Interviewer: The target is a KTSC domain-containing protein from Microbacteriaceae.

Target sequence: MSAAEEAWFEARPKGTVLRLTTTAGQHFEVEAEGGAFRDFILHSGSPAQGFAGRTSRHGGARVFWSSSMLARWVALGRCSVELVPAGGAQ

Starting binder: MEEYERRAQELERVGARLQRRSRRIRRAGDGDAAEYRRFMDRVNDAVIDVFELAGAVPVTPASRRLRRRLFRAMRELKAIADEFELLVARARAR

Structure prediction before any mutation:
């Protein structure tokens, strides 16, 4: 676990989109919302897809990830992260 | 589905232990930032485990009950982690 990694996530400007890839090959995108990250649950393979099937129809359960959790996920070596360029399709 | 059920049961047992420990740590009230952070990290490991299991479960009508169980487990664990994030911040401010 690294405080520098957590600070990096916390510093992402609102609207920044990150793509996360787990070691199992799951891909999902999250959007920075001021220190937390909204999981879009729009991409095939998102782990949140298992929760959201019905809940998206009922106003959508939102899954929010804290900077500390994302930093932990990466520090464990179970996830990698990349910035999605503005205007990129994903 | 029996394997996913077994893994979910194990994660629920881990969650119950983390819930009890979280209450004990909060009641004692004497932790420093590093101690609170170590526990928060343990809780976040469990959140990650639940999240990854949920992603592995096929999305079918037959798995709906299991997926709801996993969502509830994740939500409860995240609440603990959020609480301890506050405790870490407060301890660092002292």
């Amino acid at each position: 676990m690294s405080a520098a990694e957590e600070a990096w996530f916390e510093a992402r400007p609102k609207g920044t989109v990150l793509r996360l890839t787990t070691t199992a090959g799951q891909h999902f995108e999250v959007e920075a919302e001021g220190g937390a990250f909204r999981d879009f649950i729009l991409h095939s393979g998102s782990p949140a897809q298992g929760f959201a099937g019905r809940t998206s129809r009922h106003g959508g359960a939102r899954v929010f990830w804290s900077s500390s959790m994302l930093a932990r996920w990466v520090a464990l070596g179970r996830c990698s992260v990349e910035l999605v360029p503005a205007g990129g399709a994903q | 589905m029996e394997e996913y059920e077994r893994r979910a049961q194990e994660l629920e047992r881990v969650g119950a232990r983390l819930q009890r420990r979280s209450r004990r740590i909060r009641r004692a009230g004497d932790g420093d930032a590093a101690e609170y952070r170590r526990f928060m990290d343990r809780v976040n490991d469990a959140v990650i485990d639940v999240f990854e299991l949920a992603g592995a479960v096929p999305v079918t009508p037959a798995s709906r009950r299991l997926r709801r169980r996993l969502f509830r487990a994740m939500r409860e664990l995240k609440a603990i982690a959020d609480e301890f994030e506050l405790l870490v911040a407060r301890a660092r401010a002292r």

Designer: All structures and binding outcomes here are computational estimates, not measurements.

Interviewer: Is I48K+L70T worth making in the binder?

Designer: Probably not; binding is predicted to fall sharply. I48, in helix 2, rests against target R72 and W73, while L70, in helix 3, has no lasting contact. The candidate has no reliable pose. Lysine beside an arginine may be repelled, but neither mutation is tested alone.

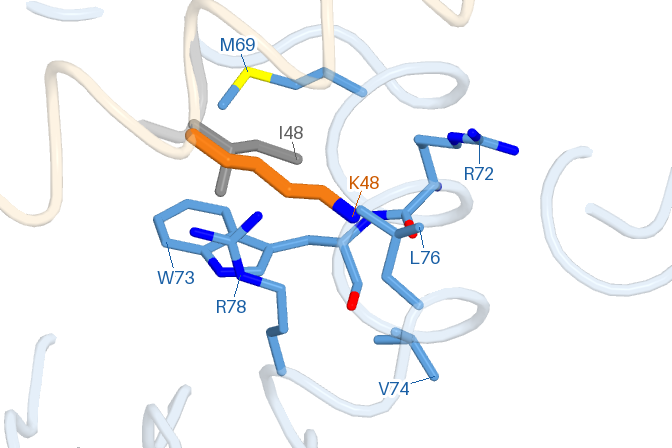
I48K overlaid on the baseline pose near target R72 and W73, with the old side chain gray, the new one orange and target residues blue. The close-ups each come from a single predicted structure, whose polar contacts are dashed; some don't hold up in repeat predictions, and the text doesn't count them.

Interviewer: Can I order V47E without losing binding?

Designer: Yes, predicted binding improves. Both side chains at this helix 2 position touch target M69, and binder M74 loses target W65, so the contacts don't explain the gain. V47E joins the baseline.

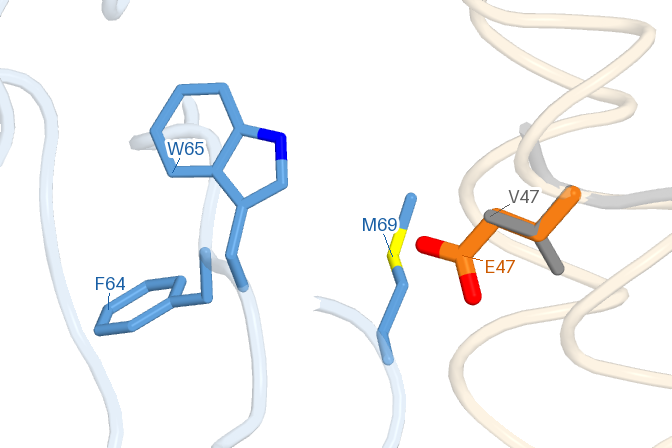
V47E beside target F64, W65 and M69.

Interviewer: What does E47P do to complex formation?

Designer: It is predicted to be disfavored. Proline keeps target M69 and adds W73, but binder I48 trades target M69 and R72 for R78, and binder E52 loses its hydrogen bond to target W73. Proline may distort helix 2.

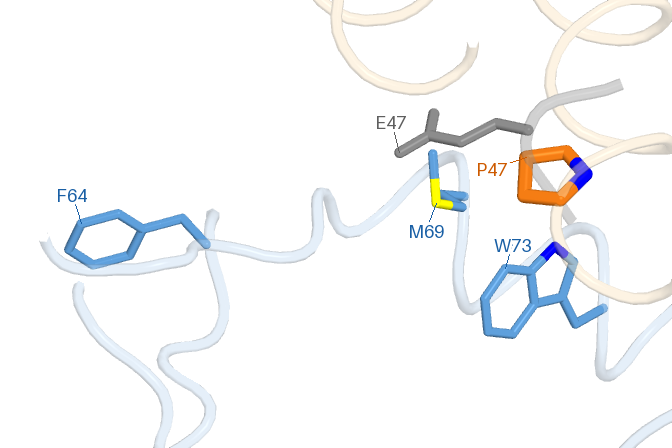
E47P near target F64, M69 and W73.

Interviewer: Is I48L+D49N predicted to bind more strongly?

Designer: No, it is modelled as weaker. Leucine keeps target W73 but exchanges M69 and R72 for R78. Asparagine reduces a salt bridge with target R78 to a hydrogen bond. Either the altered shape or the missing charge could matter.

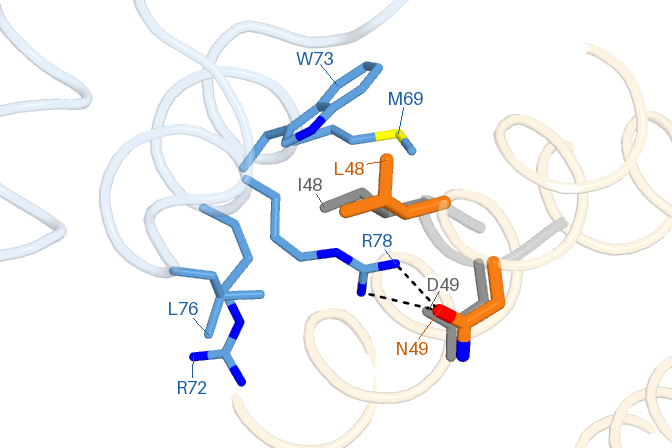
I48L+D49N facing target M69, R72, W73 and R78.

Interviewer: I'm considering F71L+K78I. Worth it?

Designer: Probably not; a loss of binding is predicted. In helix 3, L71 keeps target F51 and adds R54, while position 78 moves from grazing target F64 and W65 to touching T55. The binder shifts, and the two effects can't be separated.

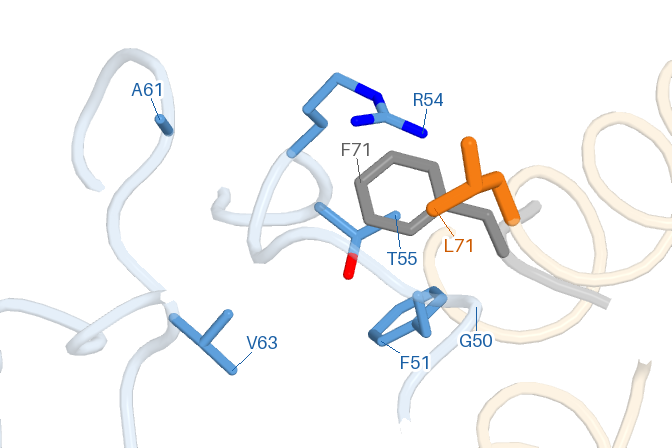
F71L near target F51 and R54.

Interviewer: Can I order E47I+I48Y+F51Y+F71M and keep binding?

Designer: No, expect a large drop. I47 swaps target M69 for W65, Y48 leaves target M69 and R72 for R78, and M71 keeps target F51. Binder F51 normally nestles among target Q26, F28, P47, F51, W65 and W73. Tyrosine keeps only F28 and W65 and hydrogen-bonds to target D39 in a shifted pose. Its hydroxyl may suit that largely nonpolar pocket poorly.

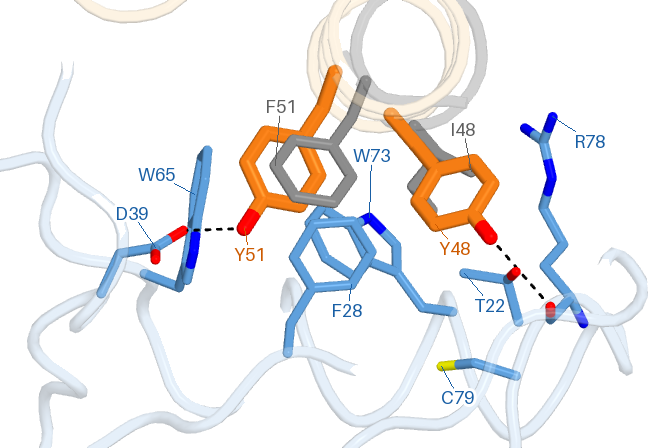
F51Y+I48Y among target F28, D39, W65, W73 and R78.

Interviewer: Predict the effect of F51Q+E52T on complex formation.

Designer: It is predicted to be strongly disfavored, with no dependable pose. The binder gives up its pocket-filling ring and the glutamate that pairs with target R78 and hydrogen-bonds to W73. Either loss could be costly.

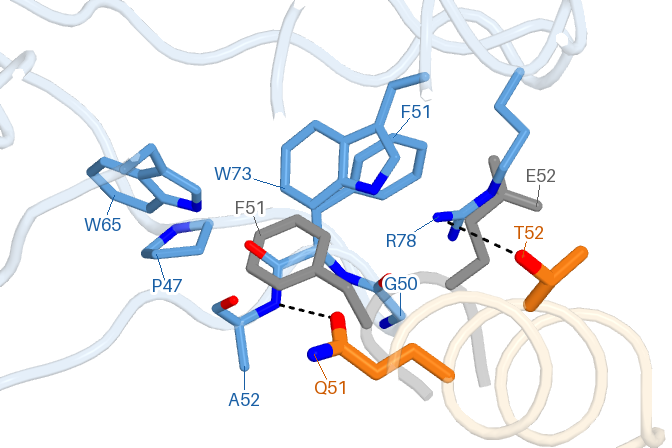
F51Q+E52T near target W65, W73 and R78.

Interviewer: Does M40R+D49P+E52D+F71A bind more strongly?

Designer: No, predicted binding is far weaker, and its placement is uncertain. M40 only brushes target S68, but D49 and E52 both pair with target R78, and F71 touches target F51. Disturbing both acids while putting proline in a helix is a plausible cause, though no mutation is isolated.

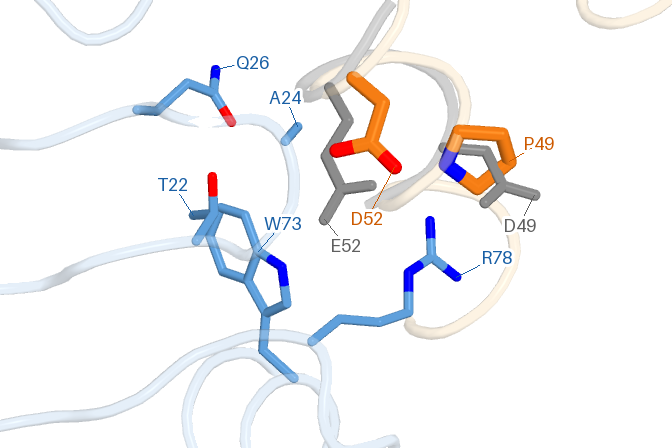
E52D+D49P overlaid on the baseline pose near target W73 and R78.

Interviewer: Would E47D+V59I+F71W+L86E be worthwhile?

Designer: Probably not; binding is predicted to decline. D47 keeps target M69, loop residue 59 moves from target Q49 to G50, and W71 adds target V63 to F51. E86 loses a faint contact with target F37. These modest changes offer no clear explanation.

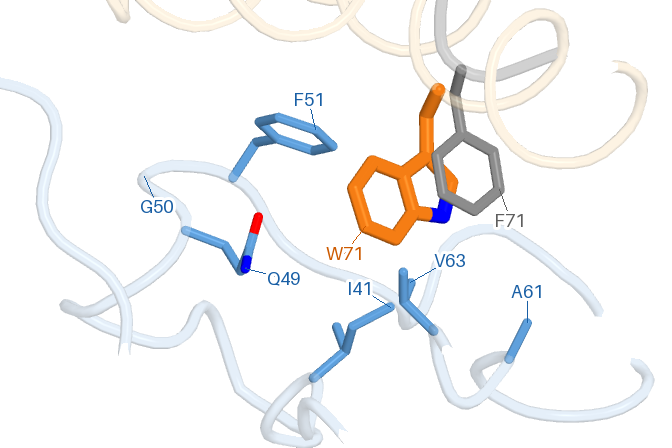
F71W beside target F51 and V63.

Interviewer: Can I order D45S+E47P+G55N+D82L without losing binding?

Designer: No, predicted binding drops steeply, and no convincing pose emerges. G55 barely reaches the target and D82 has no stable contact, but D45 forms a salt bridge with target R72. Removing it may compound E47P, which is unfavorable alone.

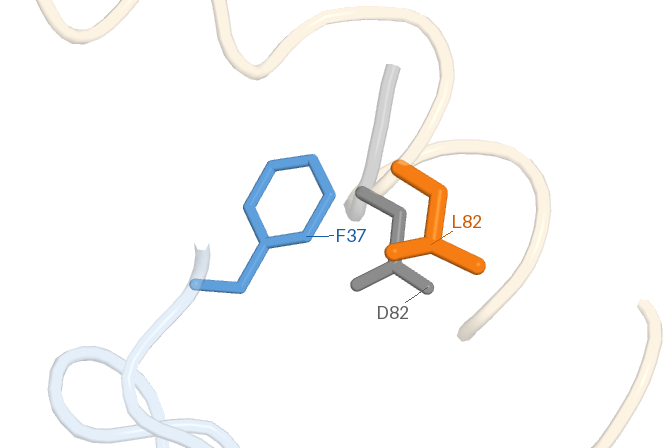
D82L overlaid on the baseline pose near target F37.

Interviewer: How does K78L affect complex formation?

Designer: It is predicted to be disfavored. Lysine grazes target F64 and W65; leucine grazes V63 and F64, and the binder shifts. Such light contacts explain little, though lysine's reach or charge may help position helix 3.

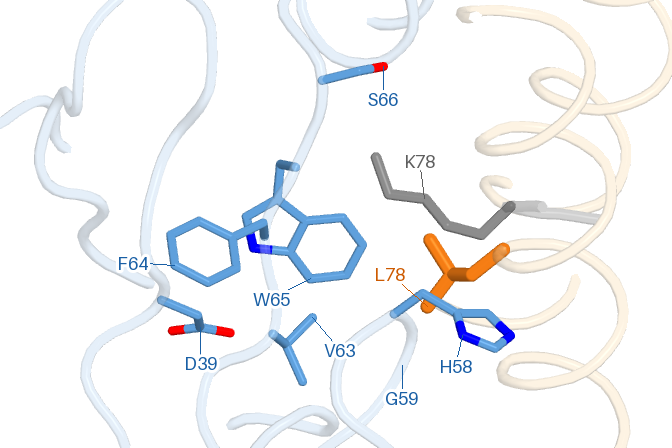
K78L near target D39, V63, F64 and W65.

Interviewer: Is D45Q+E52M predicted to bind more tightly?

Designer: No, it is modelled as much weaker, without a trustworthy pose. Both replacements are neutral, removing salt bridges to target R72 and R78. That suggests this positive patch needs acidic partners.

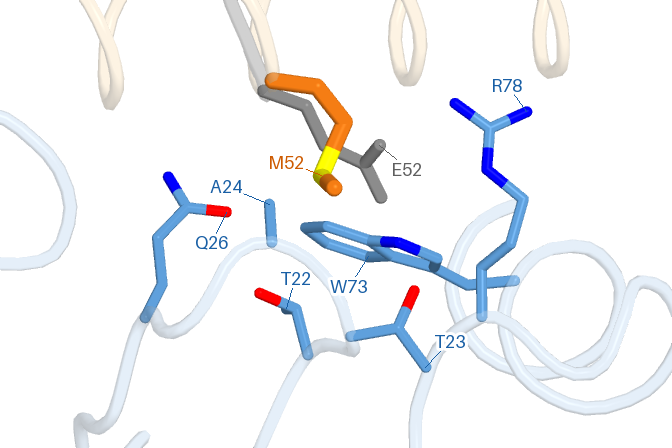
E52M overlaid on the baseline pose near target A24, W73 and R78.

Interviewer: What about R26V+N44H+G55V+F71Y? Worth it?

Designer: Probably, yes; a gain in binding is predicted. N44 touches only target M69, whereas histidine also reaches R72 and hydrogen-bonds to S68. V55 settles against target Q26 and A48, which glycine barely meets. Y71 keeps target F51, adds A52, A61, R62 and V63, and hydrogen-bonds to the R62 backbone. Position 26, in helix 1, stays out of contact. Broader coverage may explain the gain, and all four enter the baseline together.

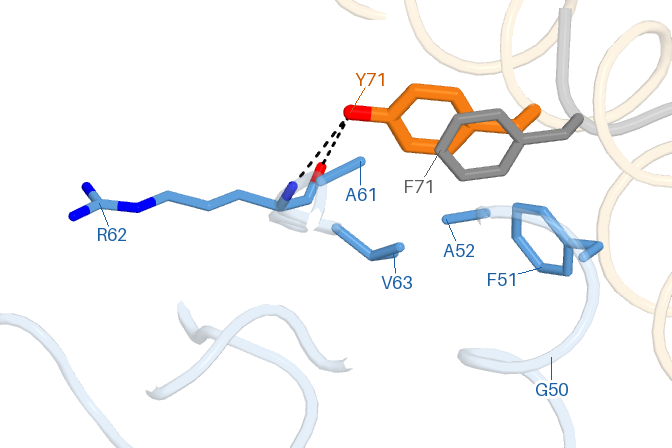
F71Y among target F51, A52, A61, R62 and V63.

Interviewer: Can I order R37I+Y71S+K78R+E85D and keep binding?

Designer: No, a large loss is expected. I37 gives up a salt bridge to target E6 and a hydrogen bond to S68. S71 retains only target F51. Binder K78 now pairs with target D39 and lies against F64 and W65, whereas arginine just hydrogen-bonds to the F64 backbone. D85 escapes the like charges of target E6 and E10, but in the shifted pose that apparently doesn't compensate.

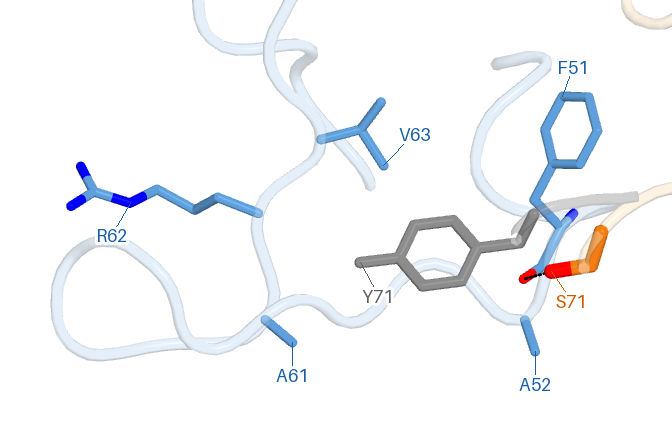
Y71S near target F51, R62 and V63.

Interviewer: Predict what Q9R+M40R does to complex formation.

Designer: It is predicted to be favored, and both mutations join the baseline. Where methionine brushes target S68, R40 in helix 2 rests against it and takes over the salt bridge to target E6 from binder R37. Binder H44 gains a hydrogen bond to the target M69 backbone. Position 9 makes no steady contact, so R40 seems the likelier contributor, though it isn't tested alone.

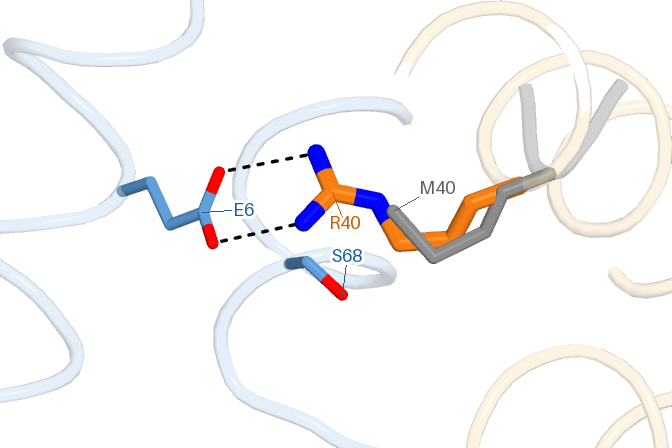
M40R beside target E6 and S68.

Interviewer: Does I25V+H44E+F51Y+D82E bind more strongly?

Designer: No, it is predicted to bind far more weakly. Position 25 stays out of contact, E44 loses the hydrogen bond to target M69, and E82 leaves target F37. Y51 abandons target F28, L42 and W65, keeping W73 and reaching P47. The pose shifts, and binder K78 loses target D39. Again, the pocket may disfavor a hydroxyl.

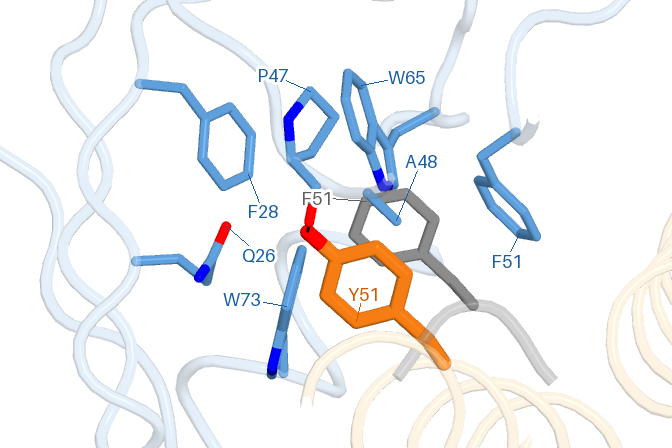
Binder F51Y among target F28, P47, W65 and W73.

Interviewer: Is R68Q+D82P worth making?

Designer: Probably not; binding is predicted to fall. Q68 loses a glancing contact with target H58, and P82 touches target I41 instead of F37. Proline may bend helix 3: the pose moves, and binder K78 loses target D39 and W65.

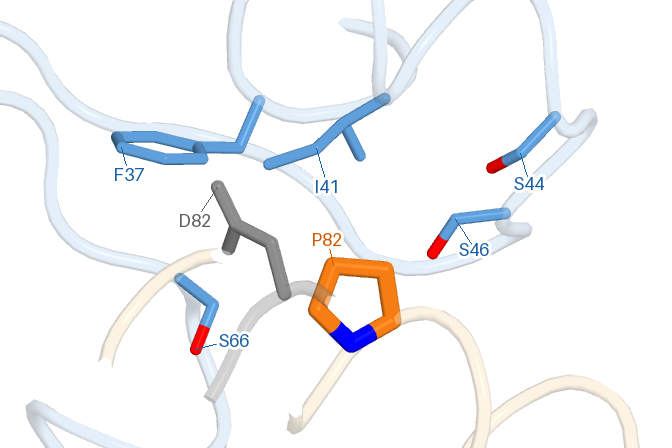
D82P near target F37 and I41.

Interviewer: Which design is best overall?

Designer: The one carrying Q9R+R26V+M40R+N44H+V47E+G55V+F71Y, which is predicted to bind far better than the start.

Final binder: MEEYERRARELERVGARLQRRSRRIVRAGDGDAAEYRRFRDRVHDAEIDVFELAVAVPVTPASRRLRRRLYRAMRELKAIADEFELLVARARAR

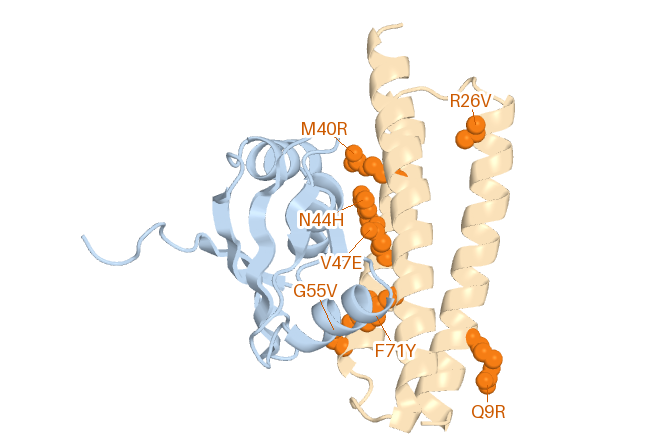
The final complex, with the target pale blue, the binder pale orange and side chains that differ from the start as orange spheres.

Interviewer: What does this target want from a binder?

Designer: The predictions favor a nonpolar center on helix 2, with binder F51 among target F28, L42, W65 and W73, and binder I48 against target M69, R72 and W73. Around it they favor complementary charges: binder D45 for target R72, binder D49 and E52 for target R78, and binder R40 for target E6. Glutamate at 47 is preferred to valine or proline.

On helix 3, they favor lysine at 78, beside target D39. Binder H44, V55 and Y71 are favored as a group, adding packing and hydrogen bonds. They argue against prolines in these helices, neutralizing the acids that face the target's arginines, and replacing binder I48 or F51, although most of that evidence comes from combined mutations.